Substitutions in a minibinder against arsenate reductase

The target is arsenate reductase.

Target sequence: MSITIYHNPACGTSRNVLALIRNSGEEPRVVEYLRTPPTRDELVDLIRRMGIGARGLLREKGTPYAELGLGDPGRTEDELIDAMMRHPILINRPIVVTPLGVKLCRPSETVLDILPTPQQGAFSKEGGEQVVDARGRRVIPENPA

Starting binder: QSIDYNKSYYKDDSPLDMIQLRDKNGFVKYEYEAEELKSLDLQKVKDIAEKKGYSLWVWNKNTDKSVKMTFDEYVEELKKQ

Backbone model:
């Protein structure tokens, strides 16, 4: 079973997704894309498989997004991808690849849509929000925030 | 007098929608965004920062900039939202 996570260990969302993958009994291949970026061809393939376009993958906050003028709707797909290659911090996270699909897992619990194995027990996010109950079932929040 | 860091002050449409803990060299070690901030136990984040000697930086989406703050300053800014 091959699962890959494009991971930023500083990012709370990314840490929660990694923990959810592990709570299914799977050990993913962890790619710290800020240190070892995907190749351009790999990034293009990820974007195509996620189905969200390059703009859907761009990270704004804490990046040079504004300085680079990436908000301009006239920027082409290739220009946005080139910017991500030059500045990997612009790549939003985490991206998860499983046999079931490729997804930008924001919020973290959306990784459950593409995990091939069930959760092994209860899971709560680092902030305390419960996502999976003791029976391994996804929790539907009674009063969603 | 004292701030209750276990109480949530974050509101959904706050322009202060990301915080970071940075080490002494400026590297981001912890980062929390809007989806985490509503349920975030700020006391735990403060404890990490104090234990590791990390600084708190707060993003403001209206200015596209992060500003270094104390935790007290951050909560006071959140209350203004």
């Amino acid at each position: 079973m091959s699962i890959t996570i494009y991971h930023n260990p500083a990012c709370g969302t990314s840490r929660n997704v990694l923990a959810l993958i592990r709570n299914s009994g799977e050990e993913p291949r962890v790619v710290e894309y800020l240190r070892t970026p995907p190749t351009r061809d790999e990034l293009v393939d990820l974007i195509r498989r996620m189905g969200i376009g390059a703009r859907g993958l761009l990270r704004e906050k804490g990046t040079p997004y504004a300085e680079l003028g990436l908000g301009d709707p006239g920027r082409t797909e290739d220009e946005l991808i080139d910017a991500m290659m030059r500045h990997p911090i612009l790549i939003n996270r985490p991206i998860v690849v499983t046999p079931l699909g490729v997804k930008l897992c924001r919020p973290s619990e959306t990784v459950l849509d593409i995990l091939p194995t069930p959760q092994q027990g209860a899971f709560s996010k680092e902030g305390g929000e419960q996502v999976v109950d003791a029976r391994g079932r996804r929790v539907i929040p009674e009063n969603p925030a | 007098q004292s701030i209750d860091y276990n109480k949530s002050y974050y509101k959904d449409d706050s322009p202060l929608d990301m915080i970071q803990l940075r080490d002494k060299n400026g590297f981001v070690k912890y980062e929390y965004e809007a989806e985490e901030l509503k349920s975030l136990d700020l006391q735990k984040v403060k404890d990490i920062a104090e234990k590791k000697g990390y600084s708190l930086w707060v993003w403001n989406k209206n200015t596209d900039k992060s500003v270094k703050m104390t935790f007290d300053e951050y909560v006071e800014e959140l209350k203004k939202q």

All structures and binding effects described here are predicted by computation, and none was measured at the bench.

Trial 1. The binder takes Ser2 to Pro, in a loop, and Asp64 to Lys, in strand 4. The result is expected to be a much stronger binder and becomes the working design. Asp64 only grazed target Ala66, whereas Lys64 lies against target Glu60 and forms a salt bridge with it. Binder Glu31 also gains contact with target Cys11. Position 2 makes no lasting contact either way, so the new charge pair is the likelier cause, though it is not tested alone.

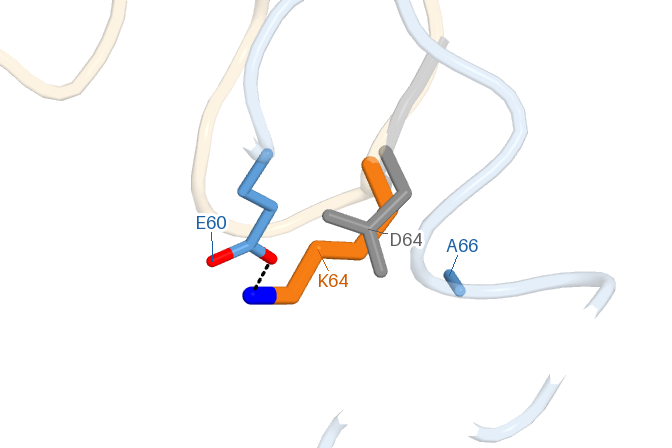
Asp64 to Lys near target Glu60 and Ala66, with the old side chain gray, the new one orange and target residues blue. These views use one predicted model apiece and draw its polar contacts as dashes; only those that persist from model to model count as bonds in the text.

Trial 2. Asp17 to Trp in strand 1 and Glu36 to Phe in helix 1 are expected to reduce affinity sharply, and both are discarded. Asp17 formed a salt bridge with target Lys61. Glu36 rested on target Gly12 and Thr13, hydrogen bonding to the side chain and backbone of Thr13. The variant cannot be placed reliably, perhaps because bulky aromatics replace neither carboxylate's role.

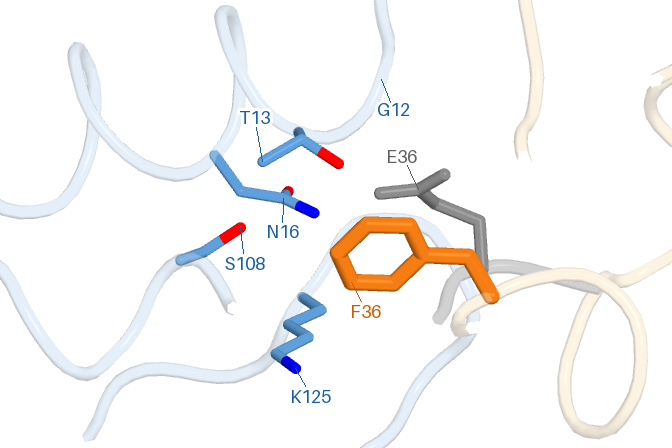
Glu36 to Phe, overlaid on the earlier pose, near target Gly12, Thr13 and Asn16.

Trial 3. With Met18 to Trp in strand 1 and Trp59 to Asp in strand 3, the binder underperforms badly in silico, so the working design stands. Both original residues leaned on target Lys61, and Trp59 also covered target Gly62. No dependable binding mode emerges. Asp gives up a broad packing surface, and Trp may be too large at 18.

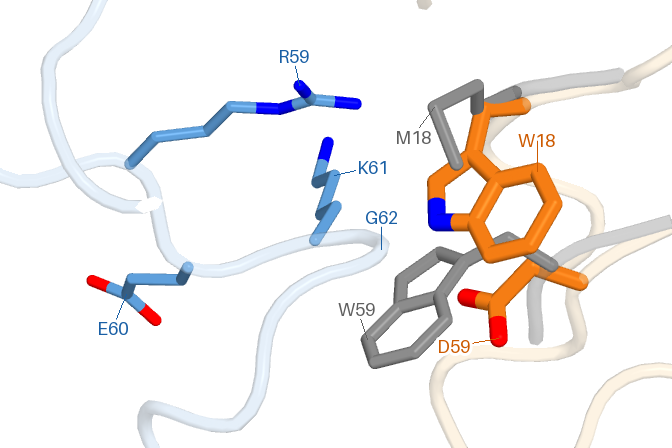
Met18 to Trp and Trp59 to Asp, with target Arg59, Glu60, Lys61 and Gly62.

Trial 4. Tyr32 to Gln in strand 2 and Trp59 to Val give what is expected to be a much weaker binder, which is set aside. Tyr32 only brushed target Arg15 and Glu126, so suspicion falls more on position 59. Val is hydrophobic but probably too short to cover target Lys61 and Gly62, although the modelled placement is too uncertain to confirm that.

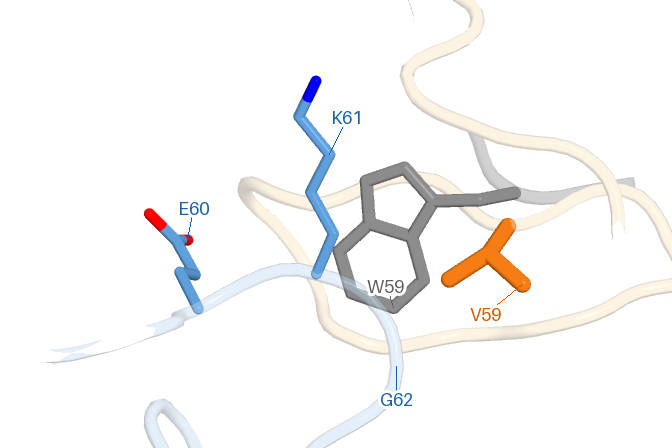
Trp59 to Val, overlaid on the earlier pose, beside target Glu60, Lys61 and Gly62.

Trial 5. Glu31 to Gln and Glu33 to Asp, both in strand 2, underperform heavily in silico and are dropped. Glu31 paired with target Arg59 and Arg93 while its backbone hydrogen bonded to that of target Ala10 and Gly12. Glu33 paired with target Lys61, Arg93 and Arg106. Gln removes a charge and Asp shortens the reach into this basic cluster, and either could explain why the variant has no clear placement.

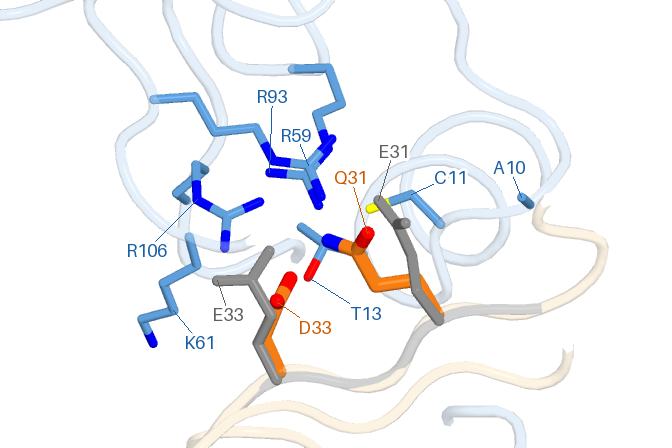
Glu31 to Gln and Glu33 to Asp, overlaid on the earlier pose, with target Arg59, Lys61, Arg93 and Arg106.

Trial 6. Asp17 to Leu comes with Glu35 to Ser in helix 1. Affinity is expected to fall steeply, and neither is kept. Glu35 hydrogen bonded to target Thr13 and Ser108, touched Pro107 and paired with Lys125, despite the nearby like charge of target Glu109. The new contacts are uncertain, but Ser is short and neutral, and Leu cannot replace the salt bridge from Asp17 to target Lys61.

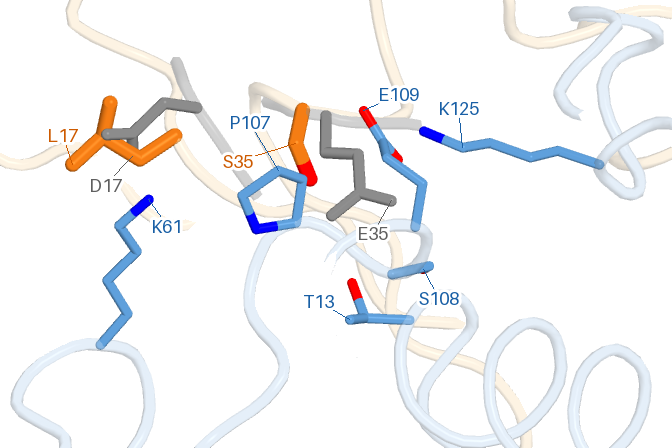
Glu35 to Ser and Asp17 to Leu, overlaid on the earlier pose, with target Thr13, Lys61, Ser108 and Lys125.

Trial 7. Glu35 to Met and Glu36 to Leu are expected to make a far weaker binder and go no further. Both glutamates hydrogen bonded to target Thr13, and the variant has no trustworthy pose. The new side chains keep similar bulk, which suggests that this end of helix 1 needs polar groups as well as shape.

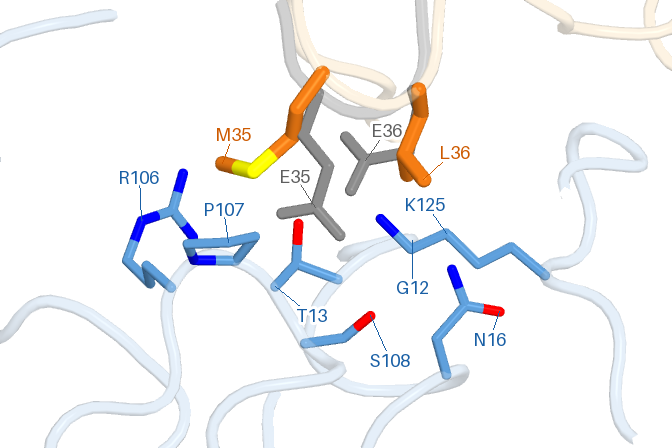
Glu35 to Met and Glu36 to Leu near target Gly12, Thr13, Ser108 and Lys125.

Trial 8. The substitutions are Lys29 to Val in strand 2, Glu35 to Tyr, Glu36 to Leu and Trp59 to Leu. Together they underperform by a wide margin in silico and are rejected. Lys29 hardly reached target Ala10, but the others remove the carboxylates at target Thr13 and shrink the cover over target Lys61. With the binding mode unresolved, the blame cannot be divided.

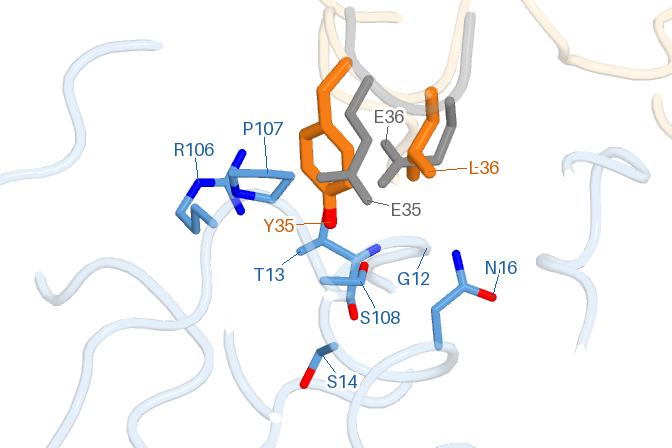
Glu35 to Tyr and Glu36 to Leu, overlaid on the earlier pose, near target Thr13, Pro107 and Ser108.

Trial 9. Phe27 to Glu, in a loop, and Lys29 to Trp are expected to enhance affinity, and this becomes the working design. Position 27 stays clear of the target, and Trp29 only skims target Pro9 and Ala10. Elsewhere, binder Glu31 gains a hydrogen bond to target Asn8, while Trp59 loses contact with target Gly62. The contacts explain little, though trading a positive charge for a negative one may suit the basic site.

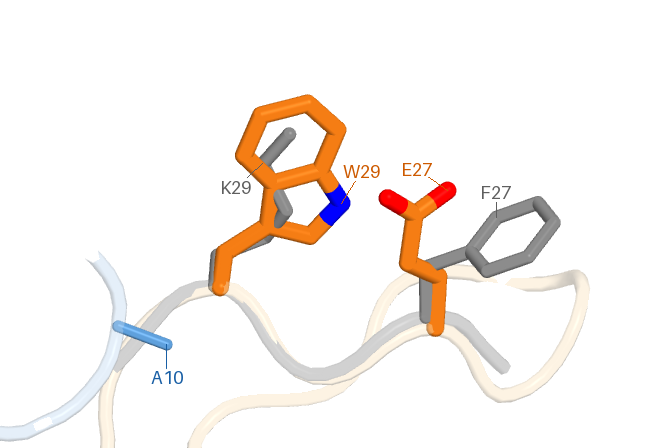
Lys29 to Trp and Phe27 to Glu, with target Ala10.

Trial 10. Ser8 to Asn and Asn62 to Lys, both in binder loops, leave predicted affinity essentially unchanged, and the working design stays. Neither position holds a contact with the target before or after, which fits the neutral result.

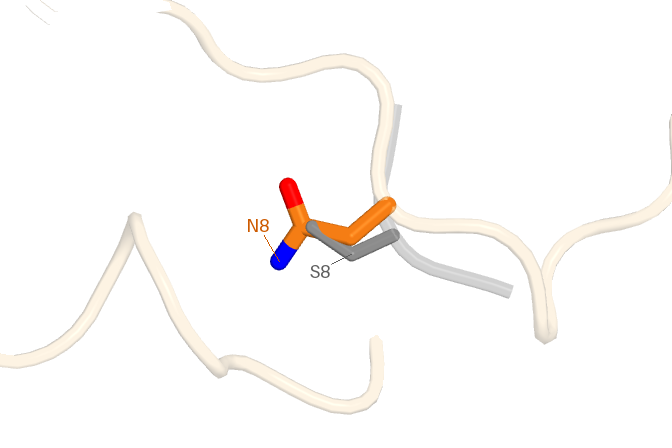
Ser8 to Asn, with no target residue near enough to draw.

Trial 11. Glu33 to Arg, with Ser39 to Lys in helix 1, is expected to yield a much weaker binder and is not adopted. Ser39 only grazed target Gly127 and Glu129. The charge reversal at 33 is the likelier reason that no credible pose appears, since it would put Arg among target Lys61, Arg93 and Arg106.

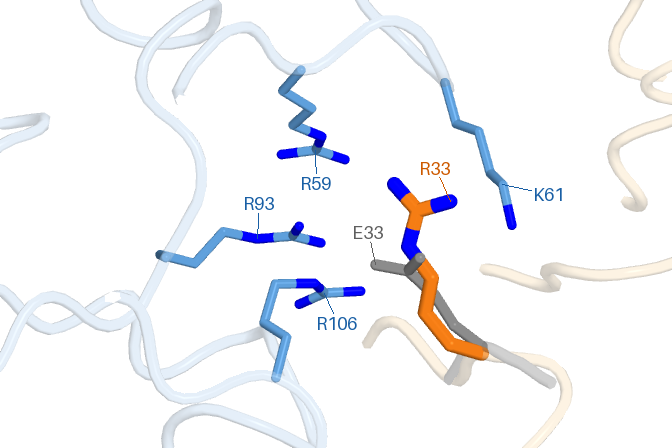
Glu33 to Arg, overlaid on the earlier pose, with target Arg59, Lys61, Arg93 and Arg106.

Trial 12. Glu31 to Val and Glu35 to Ala strongly underperform in silico and are left behind. In the current working design Glu35 just rests on target Pro107, so Glu31 seems the larger loss. The variant's placement is unclear. Val could in principle keep the backbone hydrogen bonds, but its side chain offers nothing polar to target Asn8, Arg59 or Arg93.

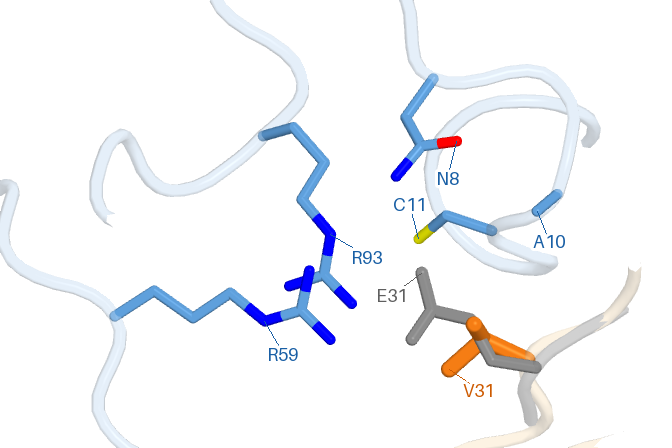
Glu31 to Val, overlaid on the earlier pose, with target Asn8, Cys11, Arg59 and Arg93.

Trial 13. Glu31 to Lys and Glu35 to Arg are expected to reduce affinity greatly, so neither is retained. Lys31 would face target Arg59 and Arg93, turning attraction into repulsion, and Arg35 adds more positive charge near target Pro107. That mismatch plausibly explains the lack of a well-defined complex.

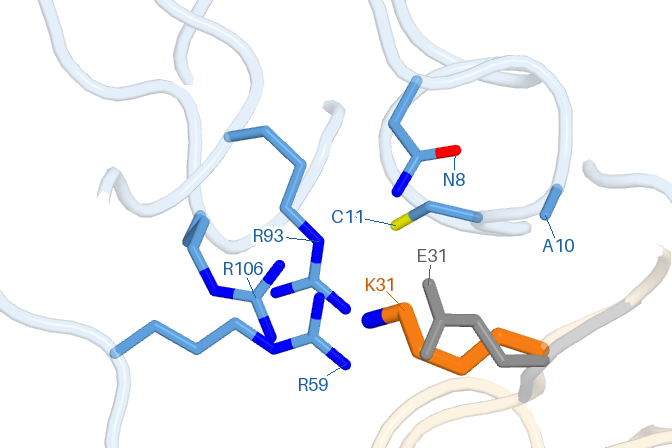
Glu31 to Lys, overlaid on the earlier pose, facing target Arg59, Arg93 and Arg106.

Trial 14. Met18 to Arg, Glu33 to Lys, Glu35 to Gln and, in helix 1, Lys38 to Arg produce what is expected to be a far weaker binder. The working design is unchanged. Lys38 only just reached target Glu129, and Glu35 touched target Pro107. No reliable pose results, perhaps because positions 18 and 33, which both met target Lys61, now share its charge.

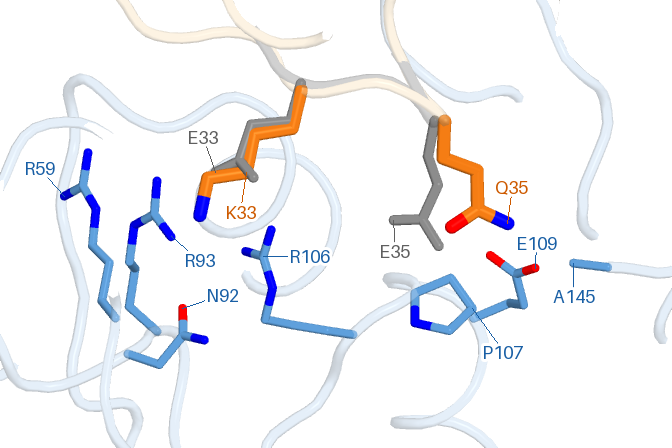
Glu35 to Gln and Glu33 to Lys, overlaid on the earlier pose, near target Arg93, Arg106 and Pro107.

Trial 15. Glu35 to Asp comes with Asp12 to Pro and Asp41 to Asn in loops, and Glu50 to Asp in helix 2. The variant outperforms the working design in silico and replaces it. Position 35 trades contact with target Pro107 for a salt bridge to Lys125, although it sits near the like charges of target Glu109 and Glu129. Binder Ser39 also settles against target Gly127. The salt bridge may help, but the other substitutions, which have no stable target contacts, could contribute through the fold.

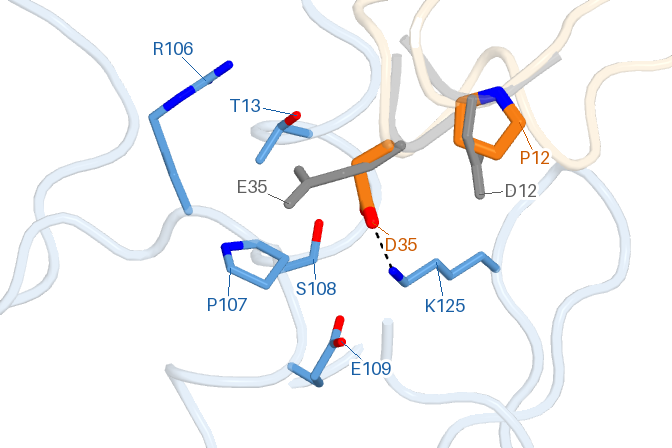
Glu35 to Asp and Asp12 to Pro, with target Pro107, Glu109 and Lys125.

Trial 16. Glu31 to Asp and Tyr32 to Arg are expected to reduce affinity markedly and are discarded. Asp31 keeps the backbone pairing and the salt bridges to target Arg59 and Arg93, and hydrogen bonds to the Gly12 backbone, but loses target Asn8. Arg32 puts a positive charge near target Arg15. Binder Tyr30 and Glu36 gain contacts with target Arg15 and Asn16, respectively, while Asp35 moves away from target Lys125, Glu109 and Glu129. Repulsion at 32, shorter reach at 31, or both may be responsible.

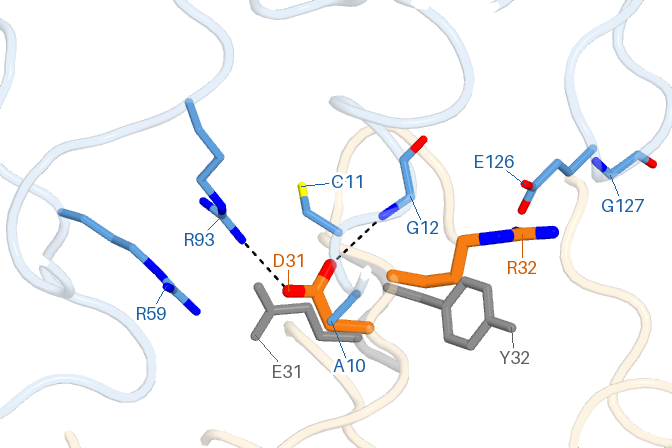
Glu31 to Asp and Tyr32 to Arg, with target Ala10, Gly12, Arg59 and Arg93.

Trial 17. With Glu33 to Asp, Glu36 to Ala, Trp59 to Met and Lys64 to Arg, the design underperforms severely in silico and is set aside. Its placement is uncertain. Arg64 could still pair with target Glu60, but Asp33 has less reach toward the basic cluster, Ala36 has no side-chain partner for target Thr13, and Met59 offers less surface to target Glu60 and Lys61.

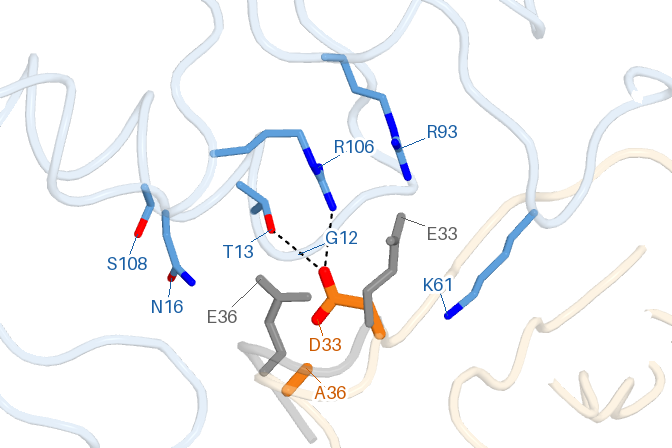
Glu33 to Asp and Glu36 to Ala, with target Thr13, Lys61, Arg93 and Arg106.

Trial 18. Glu31 to Ala, Glu33 to Lys, Asp35 to Leu and Lys64 to Arg are expected to give a much weaker binder, and none is carried forward. The complex is poorly defined, probably because the acids serving target Arg59, Lys61, Arg93, Arg106 and Lys125 are removed together. Any effect of Arg64 opposite target Glu60 is masked.

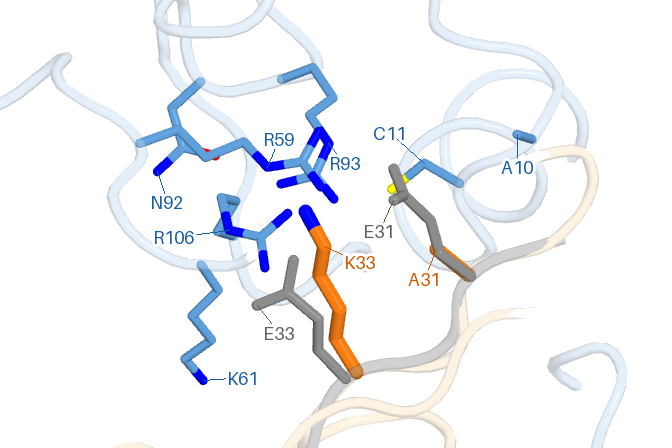
Glu31 to Ala and Glu33 to Lys, overlaid on the earlier pose, with target Arg59, Lys61, Arg93 and Arg106.

Trial 19. Asp17 to Glu and Glu33 to Arg underperform greatly in silico, so the working design holds. Glu17 keeps the charge that paired with target Lys61, whereas Arg33 reverses the one facing target Lys61, Arg93 and Arg106. The reversal more likely accounts for the absence of a convincing pose, leaving Glu17 unjudged.

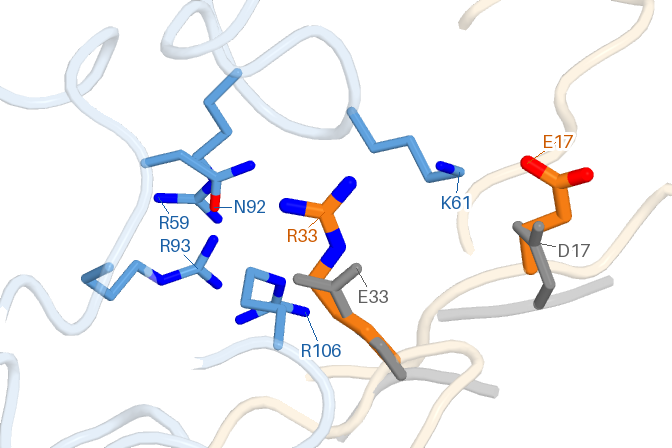
Glu33 to Arg and Asp17 to Glu, with target Arg59, Lys61, Arg93 and Arg106.

The best design combines the substitutions of trials 1, 9 and 15. It has a confidently modelled interface and is expected to be a much stronger binder than the start.

Final binder: QPIDYNKSYYKPDSPLDMIQLRDKNGEVWYEYEADELKSLNLQKVKDIADKKGYSLWVWNKNTKKSVKMTFDEYVEELKKQ

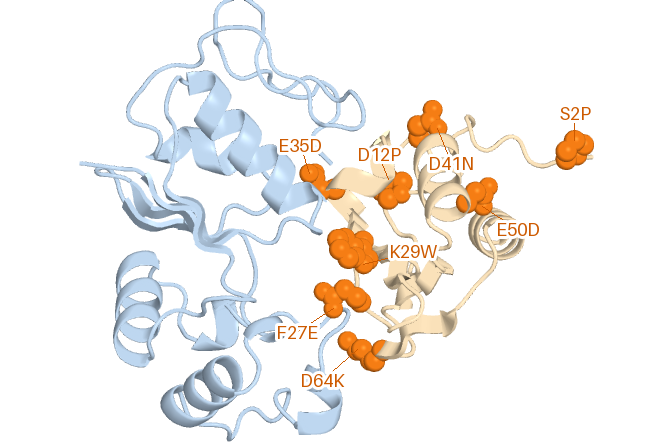
The final complex, with the target pale blue, the binder pale orange and side chains that differ from the start as orange spheres.

The predictions favor an acidic binder face against the target's Arg59, Lys61, Arg93 and Arg106. Binder Glu31 and Glu33 supply its core, with the backbone of 31 pairing with target Ala10 and Gly12. Asp17 adds a salt bridge to target Lys61, Asp35 pairs with Lys125, and Glu36 hydrogen bonds to Thr13. Met18 and the broad ring of Trp59 provide packing around target Lys61. Positive charge fits at the edges, where binder Lys64 meets target Glu60 and Lys38 meets Glu129.

The predictions disfavor neutral, basic or shorter residues at 31 and 33, hydrophobic residues at 17, 35 and 36, smaller residues at 59, and Arg at 32. Every trial combined substitutions, so these preferences are inferred from patterns across the variants.